The target is a glyoxalase-like domain-containing protein from Micrococcales, or possibly one domain of it. The site addressed here was a patch of β-strands and the loops around them, and the binder was an antibody Fv.

Target sequence: MPTELVLLSDVEPTSEVMVRAASVDHPLGSFLEYRDGQIRQFVDADGNALLQIYRTRPVSVPREAAAAVQDPPQSFALWTDLAVPYGAPETARALADSIAEAVGGVVRERA

Starting Fv sequence: VH: QVQLVQSGAEVKKPGASVKVSCKASGYTFTDHQMHWVRQAPGQGLEWMGYIYPKEGLVKYNEKFRGKATMTSDTSASTAYMELSSLRSDDTAVYYCARFDTNIMSLDYWGQGTTVTVSS VL: DIVMTQSPSTLSASVGDRVTITCKASQDVYPFLAWYQQKPGKAPKLLISDADELQSGVPSRFSGSGSGTEFTLTISSLQPDDFATYFCQQSFNTLLTFGQGTKLEIK

Structure prediction before any mutation:
């Protein structure tokens, strides 16, 4: 699945932070980790995907990273790719925004 | 060392139900999703869904919603799949298989349980 | 649902032949593609994960390749033990879908 969104931040969105943010609107959902945390996924109570979150990576070339997103923030140290499940993009975006808020980051679209 | 041992073959009449068991050994049962796969005679493999005991989560393939019920008994390291309101087209071999999240694949399979539904 | 289509449905070959089986996905599933071997009356056996990662104990004559929507399983020199049915399977969205299978028969 190609990634559609990027979370840009200076604080890592740890699994604990993300679970806490998601539990506000999805208290019966589950947080699943695959491939040693390289792929993380929120699912609802029926196992339907809400948002897929890839491993957070440090930004190695800030100018190139900023050019890869629309409306980049002034600075950011961390890059987290997000994938939006088919059929519920508004739910996925709302969850992504909640996670970004919890770490003082922003969600952006790829350029 | 990982082993999945399924319950024996079943012959049922239409309208009955059947519960297939899959006893796991050689790994921590709750750390892995257990998947169920169907194979009708002479046909391919068809994914039915999974149970993830650690989270108490069950995901069904929509084709089997209402037909199959997946449960587990963590203290017995055993997964179960129950088929209700059996029809002749439920005749198949049913496999349990362990999902390994590191390789994203079904790495160990039970021997299969043949369910035959006939009048 | 992601649809997995294998070709050919049946393949006749001789010992020593190089054979190739193709699996096409209805969307990009790379790298979450596995290959299984099934002999009559037996459970499937995992051969390859991540499109090209050979499982422990699988002979090196088996290899996988592909990206995007198109994947191949190759047996470089067919052995008598390799006559079986082969299935591909995607796990991209954590919902599993199998291809319909390719039966590899002795010529």
């Amino acid at each position: 699945m190609p990634t559609e969104l990027v979370l840009l931040s200076d604080v890592e969105p740890t699994s604990e932070v993300m679970v806490r943010a998601a539990s506000v609107d999805h208290p019966l959902g589950s947080f699943l980790e695959y491939r040693d945390g390289q792929i993380r996924q929120f699912v609802d109570a029926d196992g339907n995907a809400l948002l897929q979150i890839y491993r957070t990576r440090p930004v190695s070339v800030p100018r190139e990273a900023a050019a890869a997103v629309q409306d980049p923030p002034q600075s950011f140290a961390l890059w987290t790719d997000l994938a939006v499940p088919y059929g519920a993009p508004e739910t996925a975006r709302a969850l992504a925004d909640s996670i970004a808020e919890a770490v003082g980051g922003v969600v952006r679209e790829r350029a | 060392q990982v082993q999945l041992v399924q319950s024996g073959a079943e012959v049922k009449k239409p309208g009955a139900s059947v519960k297939v068991s899959c006893k796991a050994s050689g790994y921590t049962f709750t750390d892995h999703q257990m998947h169920w796969v169907r194979q009708a005679p002479g046909q391919g493999l068809e994914w039915m869904g999974y149970i993830y005991p650690k989270e108490g989560l069950v995901k069904y393939n929509e084709k089997f919603r209402g037909k199959a019920t997946m449960t587990s008994d963590t203290s017995a390291s055993t997964a179960y799949m129950e088929l209700s309101s059996l029809r002749s087209d439920d005749t198949a071999v049913y496999y349990c298989a362990r999902f390994d999240t590191n390789i994203m694949s079904l790495d160990y399979w039970g021997q299969g349980t043949t369910v035959t539904v006939s009048s | 649902d992601i649809v997995m289509t294998q070709s050919p449905s049946t393949l006749s070959a001789s010992v020593g032949d190089r054979v190739t089986i193709t699996c096409k996905a209805s969307q990009d599933v790379y790298p979450f593609l596995a290959w299984y071997q099934q002999k009559p009356g037996k459970a499937p056996k995992l051969l390859i994960s991540d499109a090209d990662e050979l499982q422990s104990g699988v002979p090196s004559r088996f290899s996988g390749s592909g990206s995007g929507t198109e994947f191949t399983l190759t047996i470089s020199s067919l052995q008598p033990d390799d006559f079986a049915t082969y299935f591909c399977q995607q796990s991209f969205n954590t919902l599993l879908t199998f291809g319909q299978g390719t039966k590899l028969e002795i010529k």

Binder residues carry H: for the heavy chain or L: for the light chain, and target residues have no prefix. Numbering is sequential along each chain and follows no antibody scheme. All structures and changes in binding described here were computed, not measured.

In the starting model, H:Q33 hydrogen-bonded to the strand residue Y34, while H:F99, H:T101, H:M104 and L:T94 packed around it. Nearby, H:Y52 and H:L57 rested on L32, and L:D50 formed a salt bridge with R35. Each design was compared with the parent sequence, meaning the best one up to that point.

## Design 1: H:M104Y

The change H:M104Y was predicted to impair binding severely. In the parent sequence, this CDR-H3 methionine lay against Y34, but with tyrosine the Fv could not be placed reliably on the target. Methionine is slender and flexible, so a rigid ring may have been too bulky for the space. The methionine was kept.

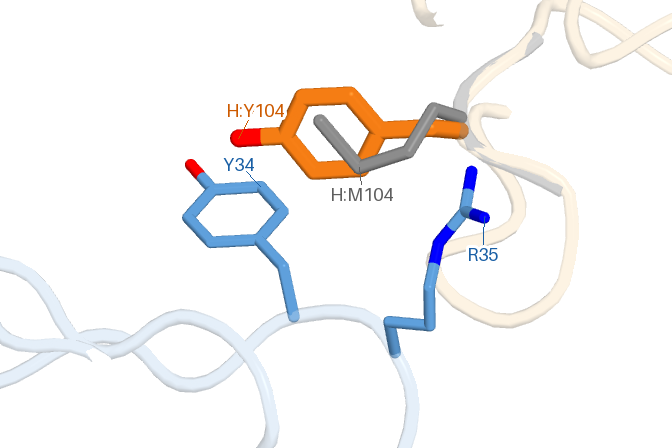
H:M104Y laid onto the parent pose near Y34 and R35, with the old side chain gray, the new one orange and target residues blue. In every panel, a dashed line is a polar contact in that particular model; some don't hold up in repeat predictions, and the text doesn't count them.

## Design 2: H:Q33A + H:Y50M

The calculation strongly disfavored H:Q33A + H:Y50M, and both were dropped. H:Q33 in CDR-H1 had hydrogen-bonded to Y34, whereas H:Y50 in CDR-H2 had only grazed L32. The variant gave no dependable model of the complex. An alanine side chain cannot make that hydrogen bond, which offered a plausible explanation, but the two effects were not separated.

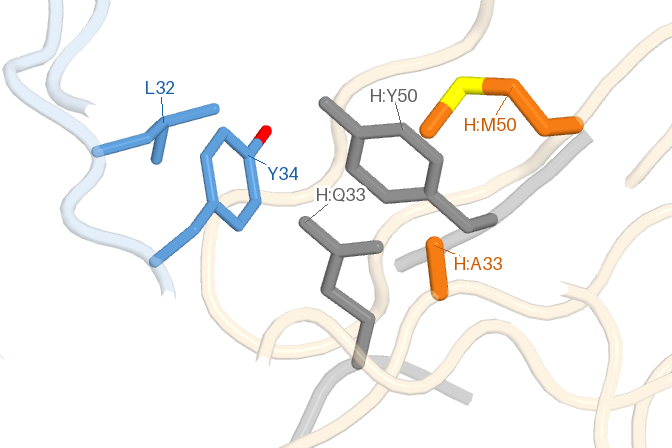
H:Q33A + H:Y50M, shown with target residues L32 and Y34.

## Design 3: H:F99I + H:I103W

Together, H:F99I + H:I103W in CDR-H3 were computed to be highly unfavorable. H:F99 had packed against Y34, and H:I103 had made no lasting contact with the target. The variant's binding arrangement was uncertain. Losing an aromatic partner for Y34 could have been costly, as could fitting a large tryptophan into the loop. Neither change was retained.

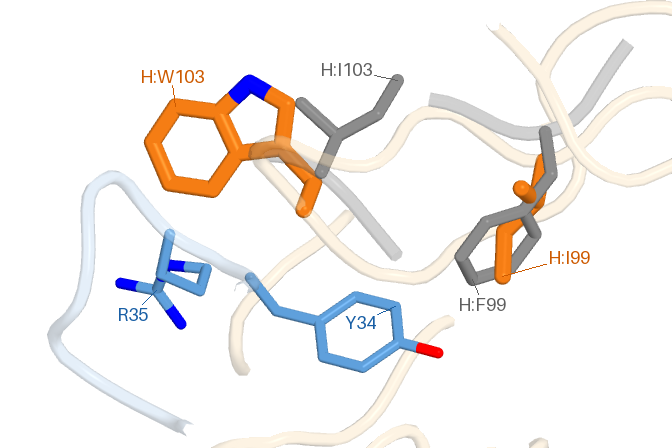
H:F99I + H:I103W beside Y34 and R35 of the target.

## Design 4: H:M104F

H:M104F was predicted to destabilize the complex greatly and was set aside. As with tyrosine, no trustworthy structure emerged to show what replaced the methionine's contact with Y34. Phenylalanine lacks tyrosine's hydroxyl, so that group alone could not account for both results. The shared aromatic ring was the likelier problem.

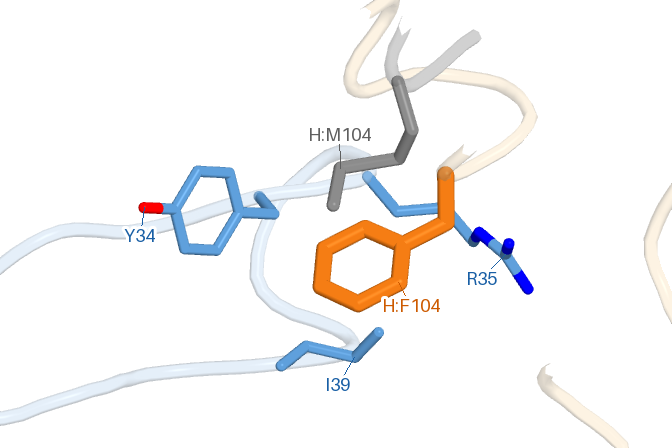
H:M104F among target residues Y34, R35 and I39.

## Design 5: H:L57T + L:F92Y

The pair H:L57T + L:F92Y was predicted to be very harmful, leaving the parent sequence unchanged. H:L57 in CDR-H2 had rested on L32, and L:F92 in CDR-L3 on M1. Both changes put a hydroxyl at a hydrophobic contact, where shedding water can be expensive, and threonine also shortened the side chain. The variant's placement was too uncertain to assign the loss to either.

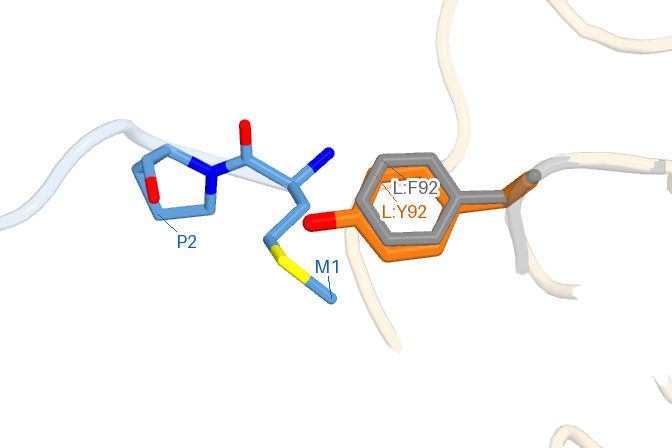
L:F92Y superimposed on the parent pose, with target residues M1 and P2.

## Design 6: H:E55K

H:E55K was predicted to improve binding. The CDR-H2 glutamate had merely brushed S30, F31 and L32, whereas lysine hydrogen-bonded to the backbone of F31 and packed against L32. Lysine seemed to suit this strand in two ways: its amino group can donate to a backbone carbonyl, and its hydrocarbon stem can lie along a leucine. The change entered the parent sequence.

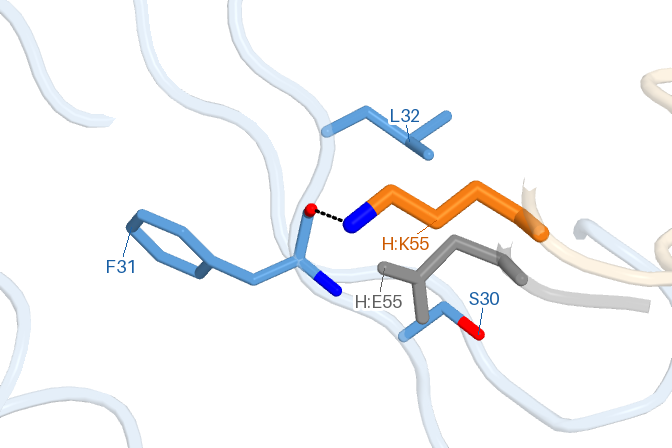
H:E55K alongside target residues S30, F31 and L32.

## Design 7: H:K59F + L:N93F

H:K59F + L:N93F was heavily disfavored by the calculation and went no further. H:K59 in CDR-H2 had packed against G47 and hydrogen-bonded to N48. L:N93 in CDR-L3 had lightly touched Q41, A49, Q52 and the loop from V84 to Y86. No well-defined complex was obtained. Phenylalanine could not have supplied the lysine's hydrogen bond, and either new ring may have crowded the interface.

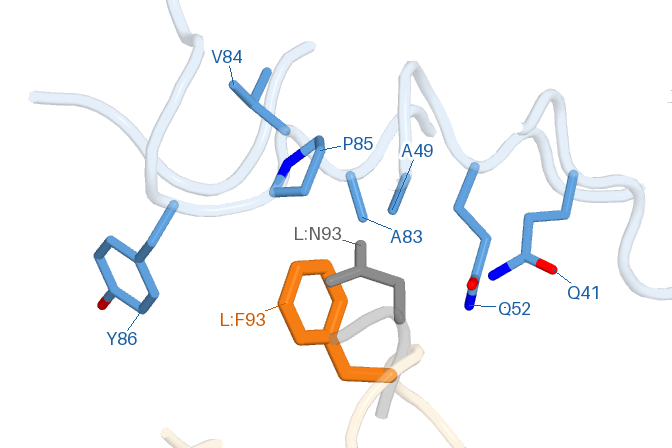
L:N93F with target residues Q41, A49, Q52 and A83 through Y86.

## Design 8: H:T101S

The calculation favored H:T101S, which was carried forward. Like threonine, serine at this CDR-H3 position packed against Y34 and shared a backbone-to-backbone hydrogen bond with R35. Elsewhere, L:F32 gained contact with M1. Removing a methyl group may have let the Fv settle differently, but the unchanged local contacts did not explain the gain.

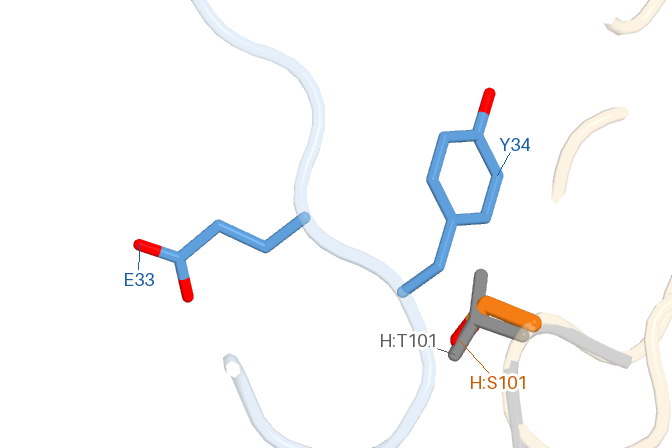
H:T101S next to E33 and Y34 of the target.

## Design 9: L:T94N

L:T94N was predicted to be harmless, with no clear benefit. The CDR-L3 threonine had packed against Y34 and hydrogen-bonded to Q41, while asparagine hydrogen-bonded to Y34 instead. L:D28 gained a hydrogen bond to the M1 backbone, and L:F32 lost its packing against M1 and R35. These gains and losses apparently balanced, and the parent sequence kept threonine.

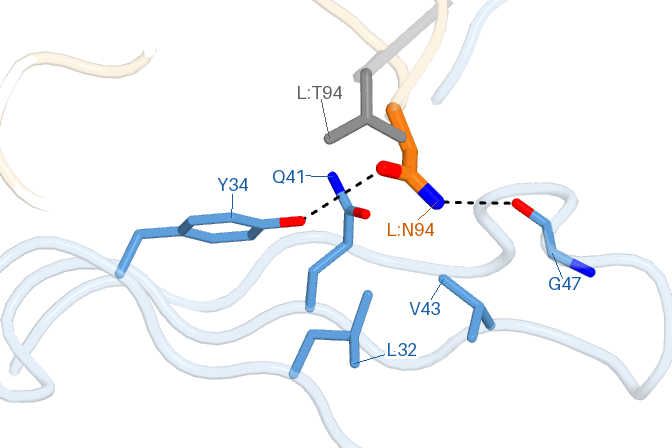
L:T94N with target residues L32, Y34, Q41, V43 and G47.

## Design 10: H:L57I + L:Y30H

The combination H:L57I + L:Y30H was computed to be unfavorable and was not adopted. Isoleucine preserved the leucine's contact with L32 but lost that with G47, perhaps because it branches closer to the backbone. In CDR-L1, L:Y30 had shared a backbone hydrogen bond with M1, whereas histidine made no persistent contact. L:F32 also lost its packing against M1. Either region could have accounted for the decline.

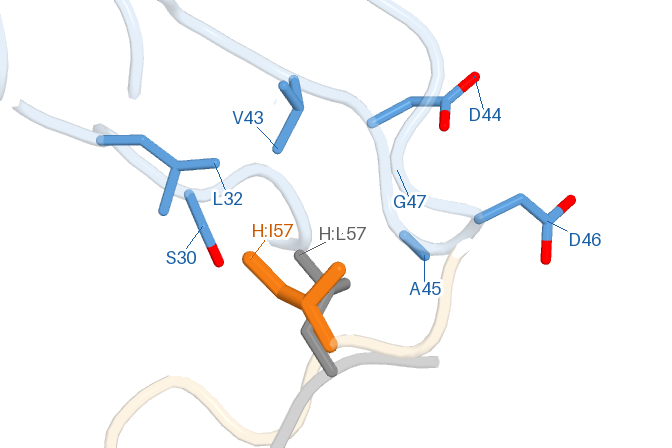
H:L57I near target residues S30, L32 and V43 through G47.

## Design 11: H:Q33N

H:Q33N was predicted to impair binding sharply, so glutamine stayed. The parent's hydrogen bond to Y34 could not be traced in the variant, whose position on the target was unresolved. Asparagine offers the same amide on a side chain one carbon shorter. The result therefore suggested that reach mattered here, consistent with the design that included H:Q33A.

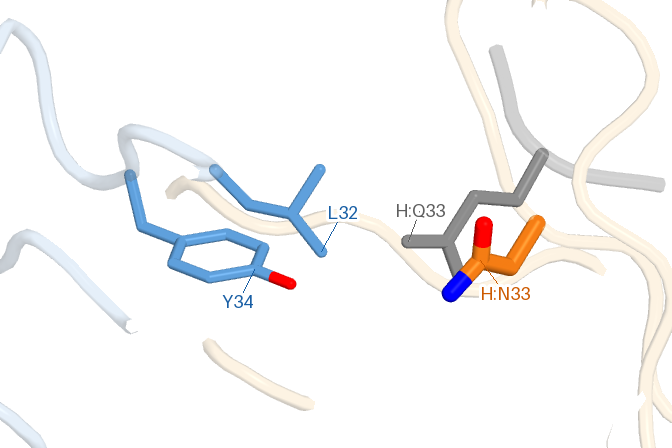
H:Q33N beside target residues L32 and Y34.

## Design 12: H:N102H

H:N102H was computed to be roughly neutral and was not taken forward. The backbone of this CDR-H3 residue still hydrogen-bonded to R35, but the asparagine's hydrogen bond to the D36 backbone disappeared. That bond may have contributed little, as often happens when water can take the place of a polar partner.

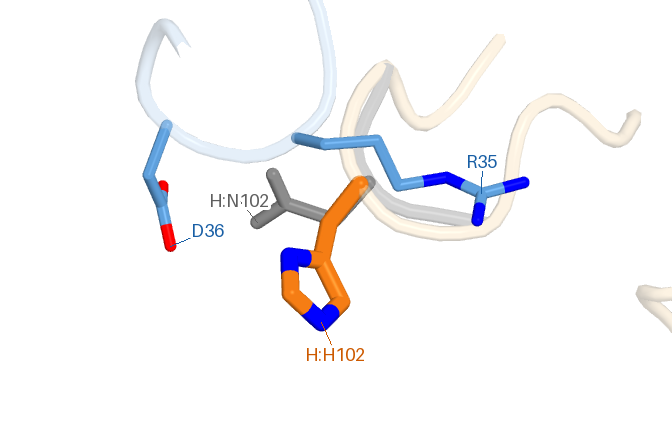
H:N102H with R35 and D36 of the target.

## Design 13: H:N102Y + L:T94N

H:N102Y + L:T94N was predicted to stabilize the complex, and both changes joined the parent sequence. H:Y102 kept the backbone hydrogen bond to R35 and exchanged the bond to D36 for packing against R35 and D36. L:N94 gave up the threonine's contacts with Y34 and Q41, packing against V43 and hydrogen-bonding to the G47 backbone.

Farther away, L:D28 packed against M1 and hydrogen-bonded to its backbone, and L:N93 bonded to the Y86 backbone, while L:F32 lost its packing against M1 and R35. Since L:T94N alone had been neutral, the broad tyrosine ring probably contributed, either by itself or in cooperation with the asparagine.

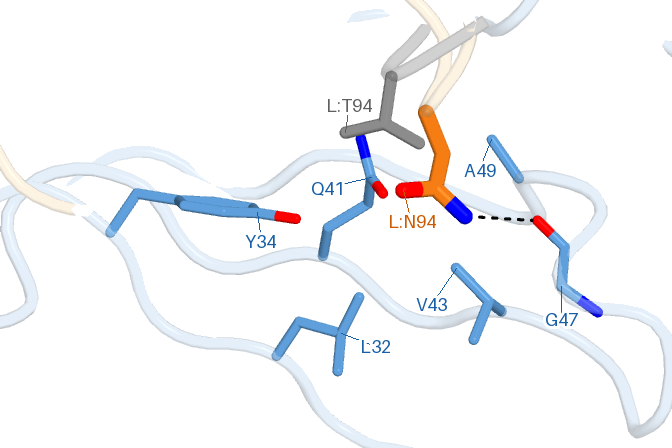
L:T94N among target residues L32, Y34, Q41, V43, G47 and A49.

## Design 14: L:F32Q

L:F32Q was predicted to leave binding essentially unchanged. The CDR-L1 phenylalanine had packed against I39, whereas glutamine hydrogen-bonded to Q52, and L:D28 lost its bond to the M1 backbone. This position appeared able to use either a hydrophobic or a polar neighbor. With no clear gain, phenylalanine remained.

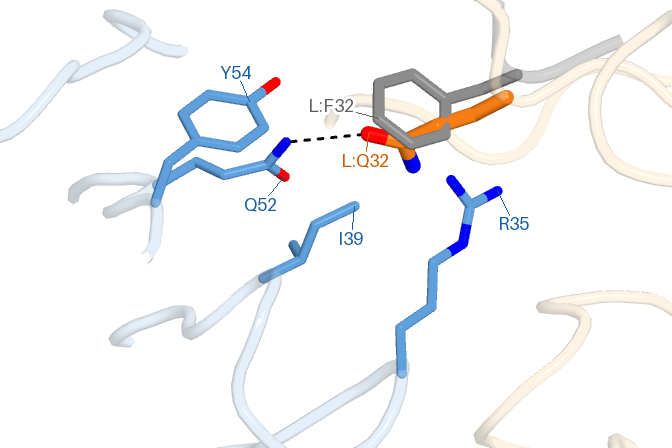
L:F32Q with target residues R35, I39, Q52 and Y54.

## Design 15: H:M104E

The calculation strongly disfavored H:M104E, and methionine was retained. Glutamate packed against Y34 and R35 as methionine had, and even added a salt bridge to R35, so the contacts alone did not explain the result. One possibility was that stripping water from a carboxylate cost more than the salt bridge repaid, especially as R35 already had a partner in L:D50.

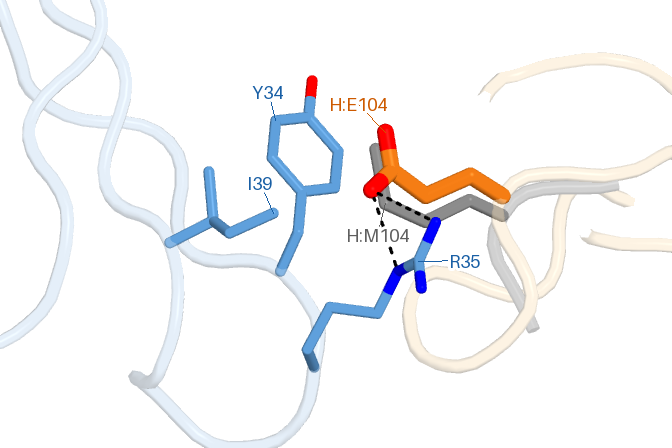
H:M104E next to target residues Y34, R35 and I39.

## Design 16: H:L57A

H:L57A was predicted to be harmful and was discarded. Leucine had packed against L32, but alanine made only a glancing contact with S30. A methyl group was probably too short to cover this hydrophobic patch. The designs containing threonine or isoleucine here also fitted a preference for leucine's length and shape, although each had carried a second change.

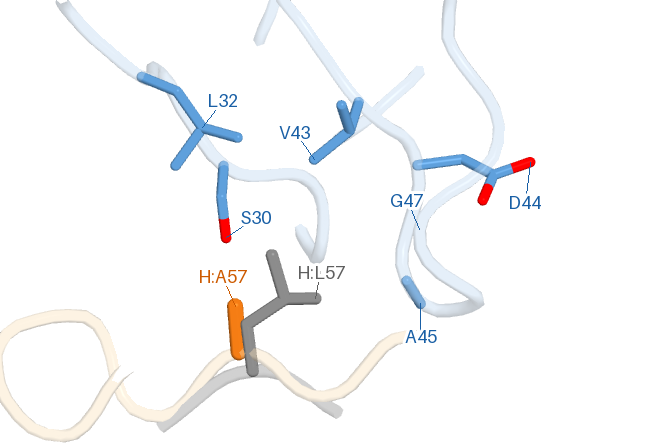
H:L57A near target residues S30, L32, V43, D44, A45 and G47.

## The best design and what the target favored

The best design overall was design 13, which differed from the start by H:E55K + H:T101S + H:N102Y + L:T94N. It was predicted to bind far better than the starting Fv, and its interface was modelled with confidence.

Final Fv sequence: VH: QVQLVQSGAEVKKPGASVKVSCKASGYTFTDHQMHWVRQAPGQGLEWMGYIYPKKGLVKYNEKFRGKATMTSDTSASTAYMELSSLRSDDTAVYYCARFDSYIMSLDYWGQGTTVTVSS VL: DIVMTQSPSTLSASVGDRVTITCKASQDVYPFLAWYQQKPGKAPKLLISDADELQSGVPSRFSGSGSGTEFTLTISSLQPDDFATYFCQQSFNNLLTFGQGTKLEIK

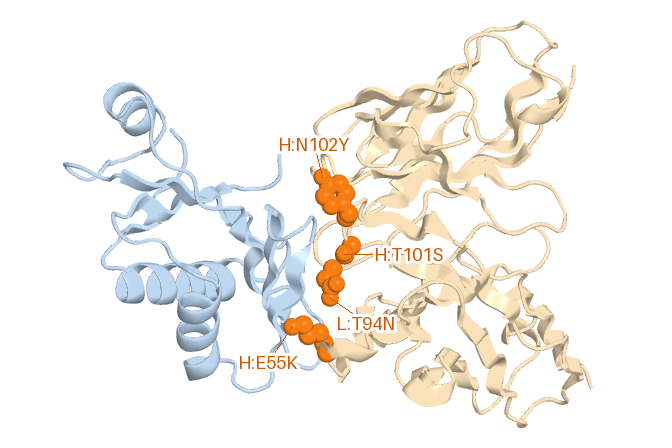
The whole final complex, with the target pale blue, the binder pale orange and side chains that differ from the start as orange spheres.

The predictions favored a close, uncharged fit around Y34: a full-length glutamine at H:33 for the hydrogen bond, a flexible methionine at H:104 and a small serine at H:101, alongside the aromatic H:F99. Around L32, they favored leucine at H:57 beside H:Y52, and a lysine at H:55 that reached the F31 backbone. H:K59 supplied a hydrogen bond to N48, while the loop at R35 and D36 was met by the ring of H:Y102 and the charge of L:D50.

The light chain extended the modelled interface over M1, P2 and Y86, chiefly through the polar L:D28 and L:N93 and the aromatic L:F92. L:32 tolerated glutamine, and asparagine at L:94 was favored in combination with H:Y102.

The clearest things to avoid, according to the predictions, were an aromatic ring or a negative charge at H:104 and a shorter side chain at H:33 or H:57. Changes at H:50, H:59, H:99, H:103, L:30, L:92 and L:93 were disfavored only in pairs, so the needs of those individual positions remained less certain.